Designing a minibinder against a bacterial SRPBCC protein

The target is an SRPBCC domain-containing protein from Pseudomonadota.

Target sequence: METIDIHHDLNAPAETVWAFLENYADIQAWWPKDGPVDIDRVEIEGEGVGLIRHIYNHGMPNAVSEQLDYLDPANRTLKLSIVCDRPAGLLQYRATGKVTELNEDRCRLTYHSEFETEPGRVEEARGFLLAAYQLMFTGLEQAAQRQLA

Starting binder, 80 residues: NEENRETAEFAARLLEVAEEAVRNGSPEEAVRKMKEFLRENLGPGVSFETRMQIVAALLRFFEQYPEVGEDDEFNRILRR

This is the structural model for those sequences.
Amino acid sequence: METIDIHHDLNAPAETVWAFLENYADIQAWWPKDGPVDIDRVEIEGEGVGLIRHIYNHGMPNAVSEQLDYLDPANRTLKLSIVCDRPAGLLQYRATGKVTELNEDRCRLTYHSEFETEPGRVEEARGFLLAAYQLMFTGLEQAAQRQLA
Amino acid sequence: NEENRETAEFAARLLEVAEEAVRNGSPEEAVRKMKEFLRENLGPGVSFETRMQIVAALLRFFEQYPEVGEDDEFNRILRR
Repeated sequence: METIDIHHDLNAPAETVWAFLENYADIQAWWPKDGPVDIDRVEIEGEGVGLIRHIYNHGMPNAVSEQLDYLDPANRTLKLSIVCDRPAGLLQYRATGKVTELNEDRCRLTYHSEFETEPGRVEEARGFLLAAYQLMFTGLEQAAQRQLA
Repeated sequence: NEENRETAEFAARLLEVAEEAVRNGSPEEAVRKMKEFLRENLGPGVSFETRMQIVAALLRFFEQYPEVGEDDEFNRILRR
């Protein structure tokens, strides 16, 4: 069992950043638009807790599929897992994301993830996940700032 | 497997290019060399997973050399 604990402080209100994350089906609302990696489309299976977002990254024939396992708006906490087409040698992946208020204009997004990998691929998976988290932090801040401007 | 090996080799070569350029010059020269390497070796056939590992390598580099700063040209190259 491998873990990542990471956080980033965003120049945006907690409620704004949480609204983007809470709207699980619409990752394209905040994924970086002019970033290094694009999402071509997202297909949604189900609704509410248990819904799966099938994310088709540009140039890929298969989706990375992320299930919403838990949603707690009062504590601005969600949990998700990857349920098929696991990238970078991932076998199991679960994450908890939480938004906490720092002040009325700033918040902290904290991610705790737990994952297993194919033998010898831990560092590949860790690199993949850290890149994804950085893209998430960048995209959320940009999206929140665009909304507030 | 072969895709996993290719992914690891691409990112490792990129980091080697950067490290050599820092040793022989500067972090600014390493940025130039990394862009050159990506322009020469990156194309539409390069997988999403490899592109993510390149992002991971770039993040590692800019954490080590924060004075240089990342610019939008890397994003343009990676979108090729």

The site centres on a target helix with a nonpolar face (G127, F128, A131, A132, L135) and the loop residues P36 and V37 beside it. Charged residues, including D38, R121 and E124, line the rim. All structures here are computer models, and every effect on binding is predicted from them, not measured. Mutations are always in the binder, and each design is compared with the working design, the best so far.

Q: V55, on the binder's third helix, rests against target P36 and A131. If the V55→I variant were made, would it lose grip on the target?

A: No, its predicted grip tightens. Isoleucine keeps both contacts and also reaches target L135, so its extra carbon probably fills nonpolar space. This becomes the working design.

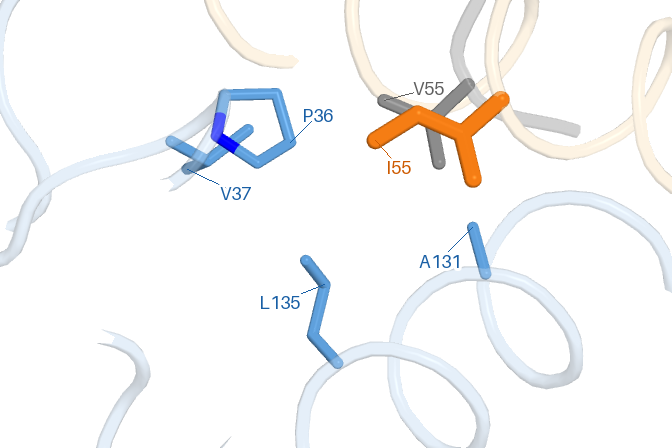
V55→I, with the old side chain in gray, the new one in orange and target P36, V37, A131 and L135 in blue. These views use one predicted model apiece and draw its polar contacts as dashes; only those that persist from model to model count as bonds in the text.

Q: Binder M52, also on helix 3, nestles among target F128, A131, A132 and L135. Does M52→I bring about stronger binding?

A: No, predicted binding weakens sharply, and no reliable bound arrangement emerges. The spot may need methionine's long, flexible chain, whereas isoleucine is shorter and branches near the backbone. M52 stays.

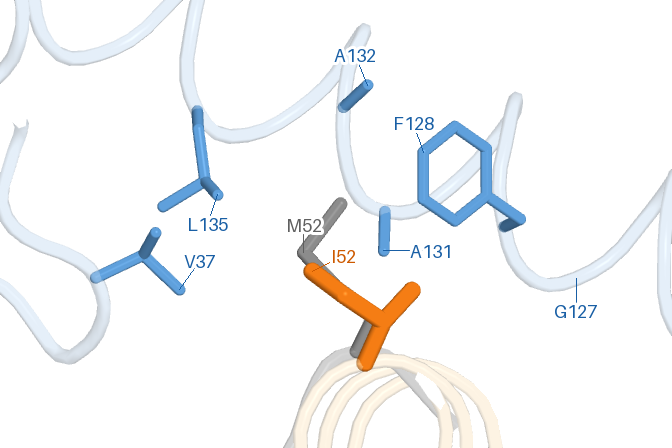
M52→I beside target F128, A131, A132 and L135.

Q: On binder helix 1, N4 hydrogen-bonds to target R121 and A8 has no lasting contact. On helix 4, N75 grazes target P36. What does N4→R + A8→L + N75→V do to the strength of the complex?

A: It strengthens the modelled complex. R4 forms a salt bridge with target E124, despite lying against the like-charged R121. L8 also meets E124, and V75 settles on target G35 and P36. Charge pairing and added packing could both contribute, and all three mutations carry forward.

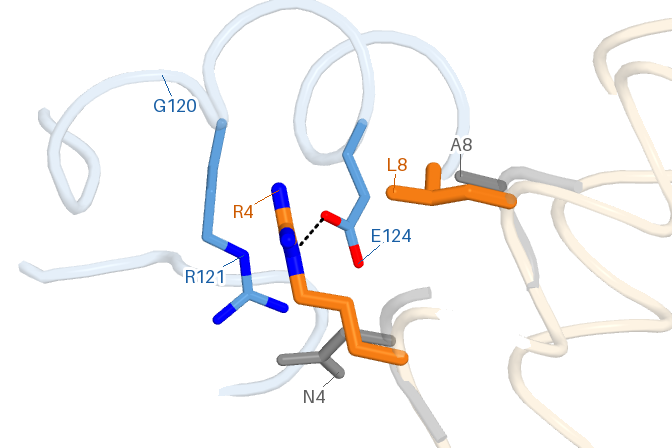
N4→R and A8→L near target G120, R121 and E124.

Q: Binder F48 lies against target V37, N57, G59, M60 and F128. Its neighbour E49 hydrogen-bonds to the backbone of target A88, and I55 touches target P36, A131 and L135. Would an F48→V + E49→F + I55→H variant lose grip?

A: Yes, its predicted grip loosens greatly, leaving no convincing placement on the target. Removing the ring at 48 or putting polar histidine on a nonpolar patch could be responsible, but the three effects cannot be separated. None is kept.

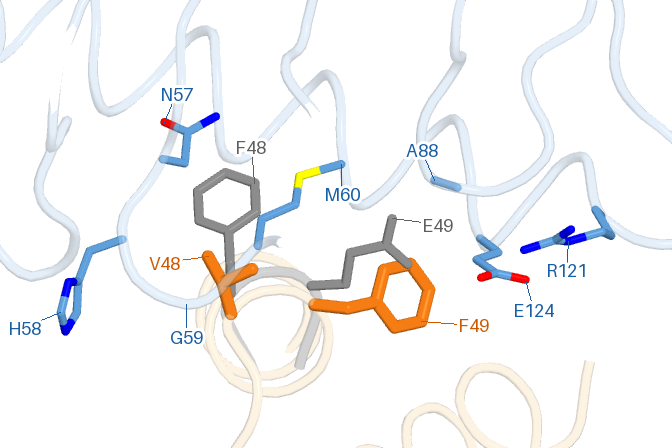
F48→V and E49→F, laid onto the earlier design's pose, with target N57, M60, A88 and E124.

Q: Binder L59, further along helix 3, leans on target Q134. Does L59→V give stronger binding than the working design?

A: No, predicted binding is about equal. Valine still reaches Q134, suggesting that a shorter side chain suffices here. Binder R4 loses its salt bridge in this model, while Q53 gains contact with target G127. L59 stays.

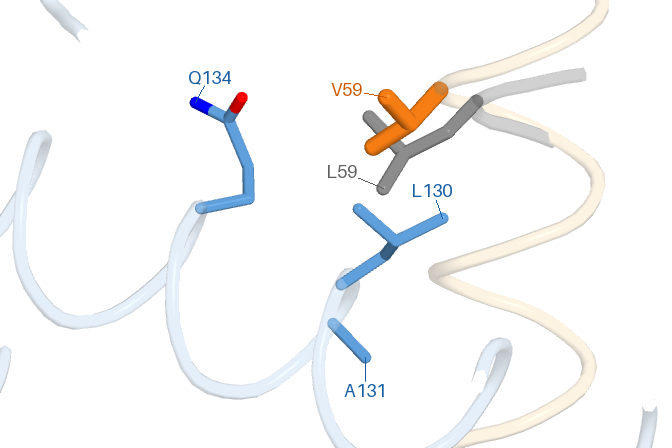
L59→V beside target L130, A131 and Q134.

Q: Binder A56, on helix 3, sits against target G127. What does A56→G do to the strength of the complex?

A: It greatly weakens the modelled complex. Glycine only skims target G127 and A131. In this design, alanine's methyl group may supply a close fit, and glycine also tends to destabilize helices. A56 stays.

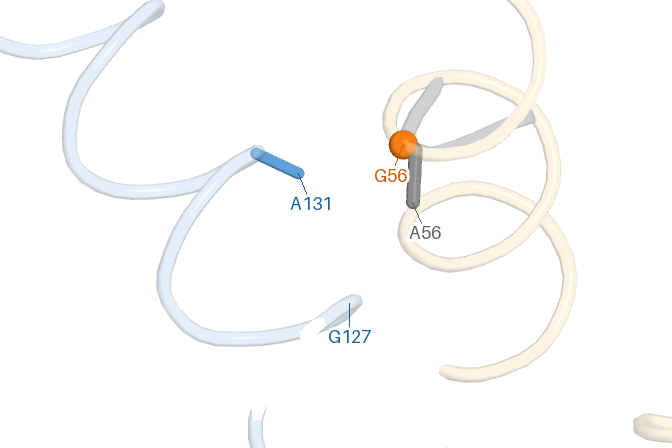
A56→G opposite target G127 and A131.

Q: Binder R51, on helix 3, just brushes target V37, while A56 meets target G127. If the R51→K + A56→G variant were made, would it lose grip?

A: Yes, its grip is expected to loosen a great deal. K51 hydrogen-bonds to the backbone of target P36 and rests on V37, but G56 again makes little contact. Glycine is the likely cause, since it does similar harm alone. The pair is dropped.

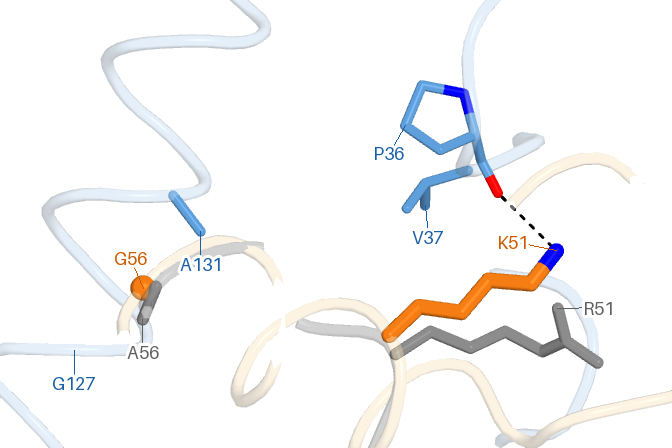
R51→K and A56→G with target P36, V37, G127 and A131.

Q: Does A56→I, replacing the binder's methyl group against target G127 with a larger side chain, bring about stronger binding?

A: No, computed binding is far weaker. Isoleucine touches target G127, L130 and A131, but binder L8 loses contact with target E124. The bulk may wedge the helices apart, so touching more residues need not mean fitting better. Alanine is retained.

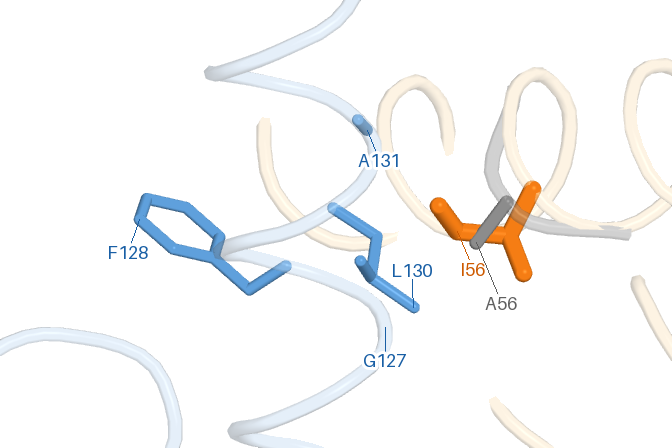
A56→I against target G127, F128, L130 and A131.

Q: Binder R4 pairs with target E124, E49 bonds to target A88, and R51 grazes target V37. On helix 4, R79 lies along target D34 and G35 and pairs with D38. What does R4→A + E49→F + R51→Y + R79→N do to the complex?

A: It is predicted to weaken it severely, with no dependable binding mode. Losing the salt bridges may matter, as may crowding by the new rings. E49→F appears in an earlier poor design too, but in neither is it isolated. Nothing carries forward.

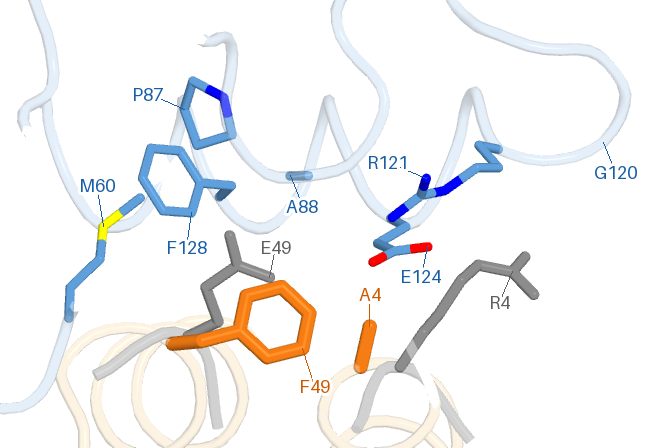
E49→F and R4→A, laid onto the earlier design's pose, near target A88, R121, E124 and F128.

Q: Binder E49 bonds to the backbone of target A88 but sits near the like-charged E124. R51 brushes target V37, L59 touches target Q134, and E63 on helix 3 has no regular partner. Would an E49→M + R51→K + L59→V + E63→M variant lose grip?

A: No, its modelled grip tightens. M49 lies against target A88 and F128, and K51 bonds to the backbone of target P36 while touching V37. V59 keeps the Q134 contact, and M63 remains unengaged. Trading charge repulsion for nonpolar packing at 49 is a plausible reason, as is the lysine's bond, though neither is tested alone. All four enter the working design.

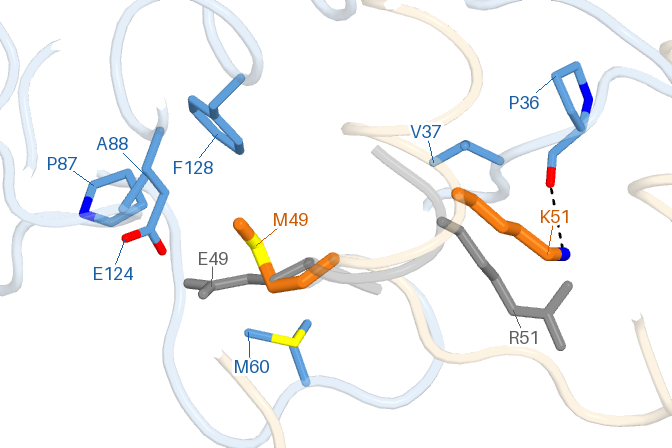
E49→M and R51→K with target P36, V37, A88, E124 and F128.

Q: Binder R4 touches target R121 and pairs with E124, while L78 on helix 4 rests on target P36. Does R4→L + L78→Y bring about stronger binding?

A: No, predicted binding falls steeply. L4 touches target E124 but cannot form a salt bridge, and Y78 only grazes target P36 and Q134. Binder V75 also leaves the target loop, hinting that tyrosine is too bulky. A new salt bridge from binder R80 to target E141 does not compensate, and both mutations are discarded.

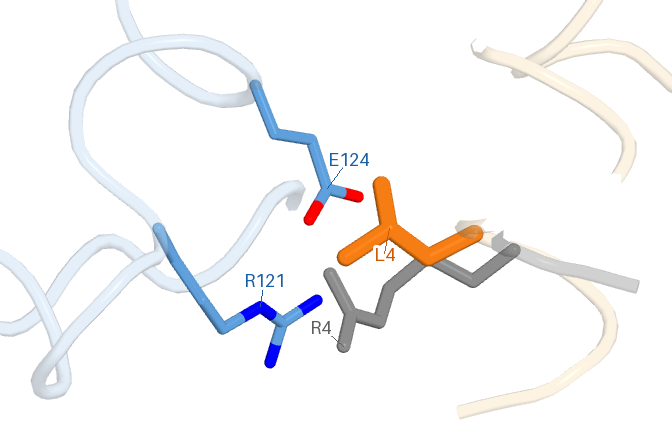
R4→L beside target R121 and E124.

Q: Binder R4 pairs with target E124, I55 spans target P36, A131 and L135, and L78 meets that same proline. What does R4→Q + I55→V + L78→Q do to the strength of the complex?

A: It weakens the predicted complex. Both glutamines stay in contact, but the salt bridge disappears and V55 falls short of target L135. Either loss could contribute. The working design is unchanged.

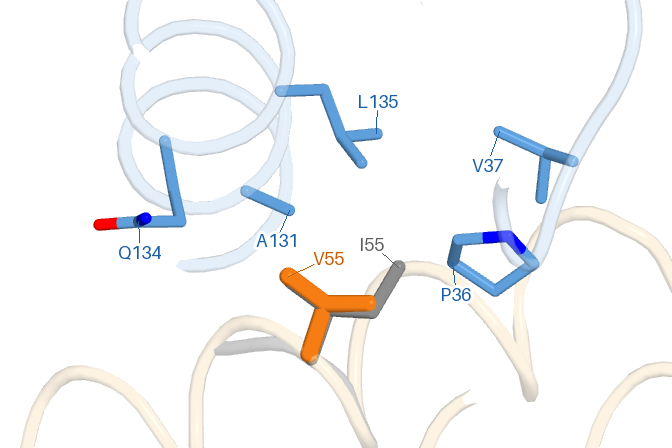
I55→V with target P36, A131 and L135.

Q: Binder R79 lies along target D34 and G35. If the R79→K variant were made, would it lose grip?

A: No, its predicted grip stays about the same. Lysine keeps those contacts and adds a salt bridge and a backbone hydrogen bond to target D34. Either positive side chain seems to suit this acidic loop, and R79 stays.

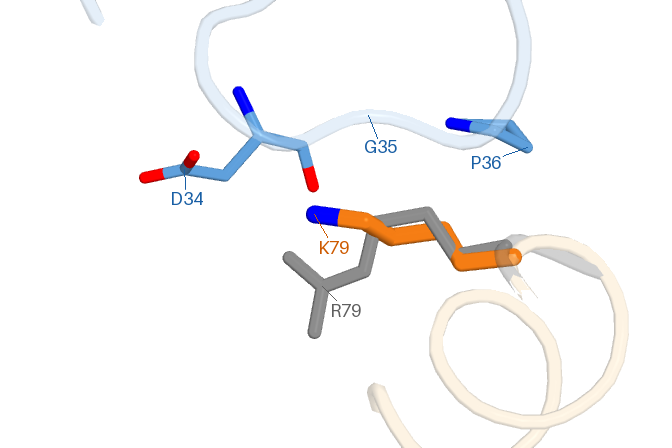
R79→K beside target D34, G35 and P36.

Q: Binder I55 contacts target P36, A131 and L135, and A56 faces target G127. Does I55→V + A56→G give stronger binding?

A: No, computed binding roughly matches the working design. V55 holds only target A131, and G56 skims target G127, L130 and A131. Binder M49 and M52 gain contact with target M60 and V37, respectively, but the contacts do not really explain why glycine is tolerated here. Its cost apparently depends on the surrounding sequence. Neither mutation is adopted.

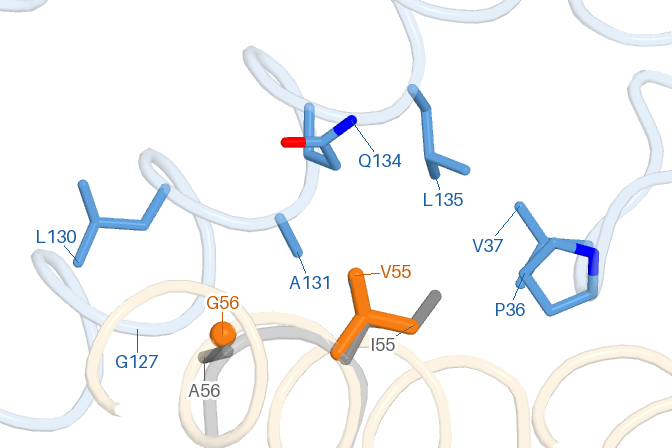
I55→V and A56→G with target P36, G127, L130, A131 and L135.

Q: Binder L8 touches target E124, M49 touches target A88 and F128, and I55 touches target P36, A131 and L135. What does L8→N + M49→E + I55→F do to the complex?

A: It greatly weakens it in the prediction. N8 hardly reaches target E124, and E49 regains its A88 bond but puts a negative charge back near E124. F55 keeps isoleucine's partners, though binder K51 loses its hydrogen bond. Lost packing, repulsion and crowding may all contribute, and the set is dropped.

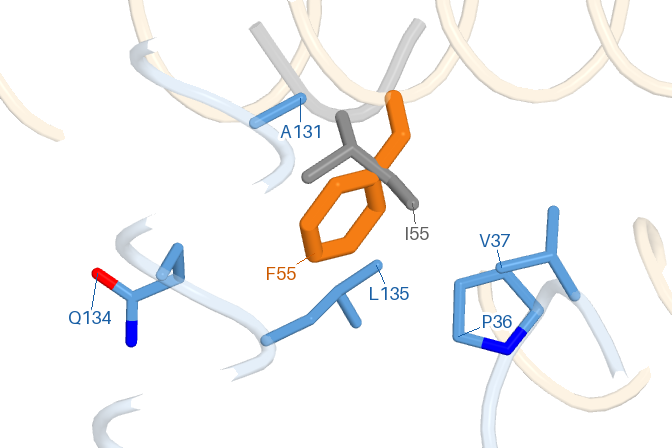
I55→F among target P36, V37, A131 and L135.

Q: Binder F48 tucks between target V37, N57, M60 and F128. Would an F48→N variant lose grip?

A: Yes, its predicted grip loosens drastically, and the binder finds no trustworthy position. Small, polar asparagine presumably cannot fill the largely nonpolar space that the ring occupies. F48 stays.

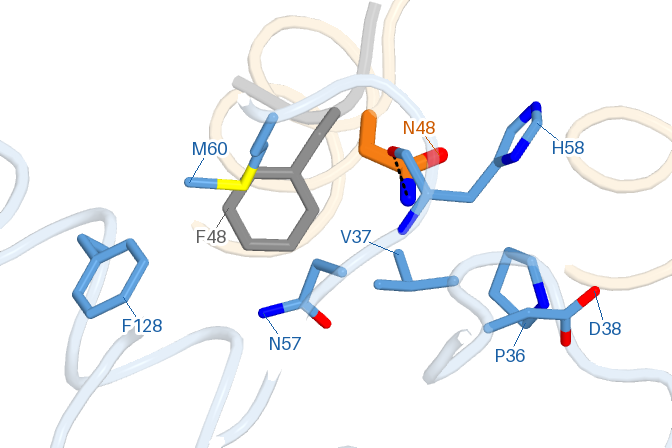
F48→N among target V37, N57, M60 and F128.

Q: Neither V22 on binder helix 1 nor F62 on helix 3 touches the target consistently. Does V22→A + F62→Q bring about stronger binding?

A: Yes, stronger binding is predicted. A22 still makes no lasting contact and Q62 only brushes target Q134, while binder R60 gains a hydrogen bond to the backbone of target E123. The mutated residues' own contacts do not explain the gain, which may reflect a small shift in the binder's helices. Both are kept.

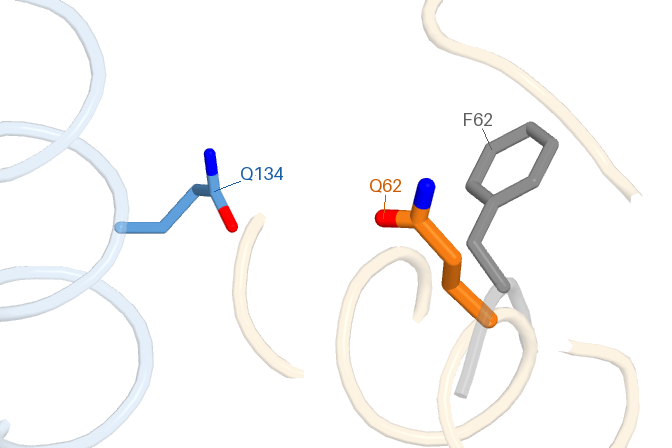
F62→Q near target Q134.

The best design overall carries N4→R + A8→L + V22→A + E49→M + R51→K + V55→I + L59→V + F62→Q + E63→M + N75→V, and is predicted to bind far better than the starting binder.

Final sequence: NEERRETLEFAARLLEVAEEAARNGSPEEAVRKMKEFLRENLGPGVSFMTKMQIIAALVRFQMQYPEVGEDDEFVRILRR

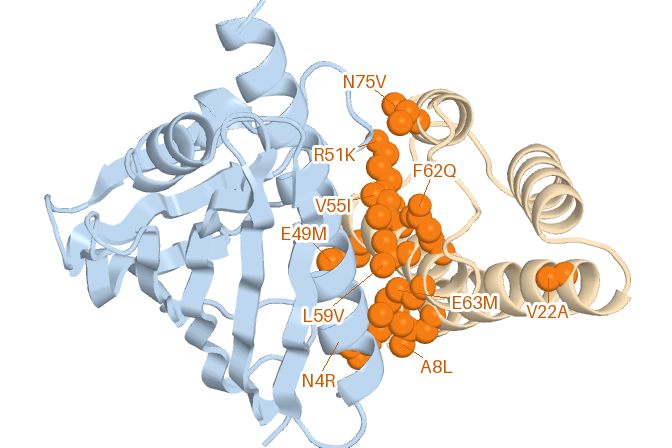
The whole final complex, with the target in pale blue, the binder in pale orange and side chains that differ from the start as orange spheres.

The predictions favor a binder whose third helix lays a closely fitted nonpolar face on the target. The clearest preferences are an aromatic ring at binder position 48, between target V37, M60 and F128, and a flexible methionine at 52. Isoleucine at 55 reaches target L135, and alanine at 56 suits the tight approach to target G127. Methionine at 49 and lysine at 51 belong to a favorable combination, while 59 accepts leucine or valine.

At the rim, the favored designs place binder R4 and L8 against target E124, and R60 against target E123. They cover target G35 and P36 with modest nonpolar side chains at 75 and 78, and offer the acidic loop arginine or lysine at 79.

The predictions argue against a small polar residue at 48, isoleucine at 52 and bulk at 56, where glycine is also risky. Less certainly, because the evidence comes from combined mutations, they disfavor removing the positive charge at 4, glutamate or phenylalanine at 49, and rings at 55 or 78.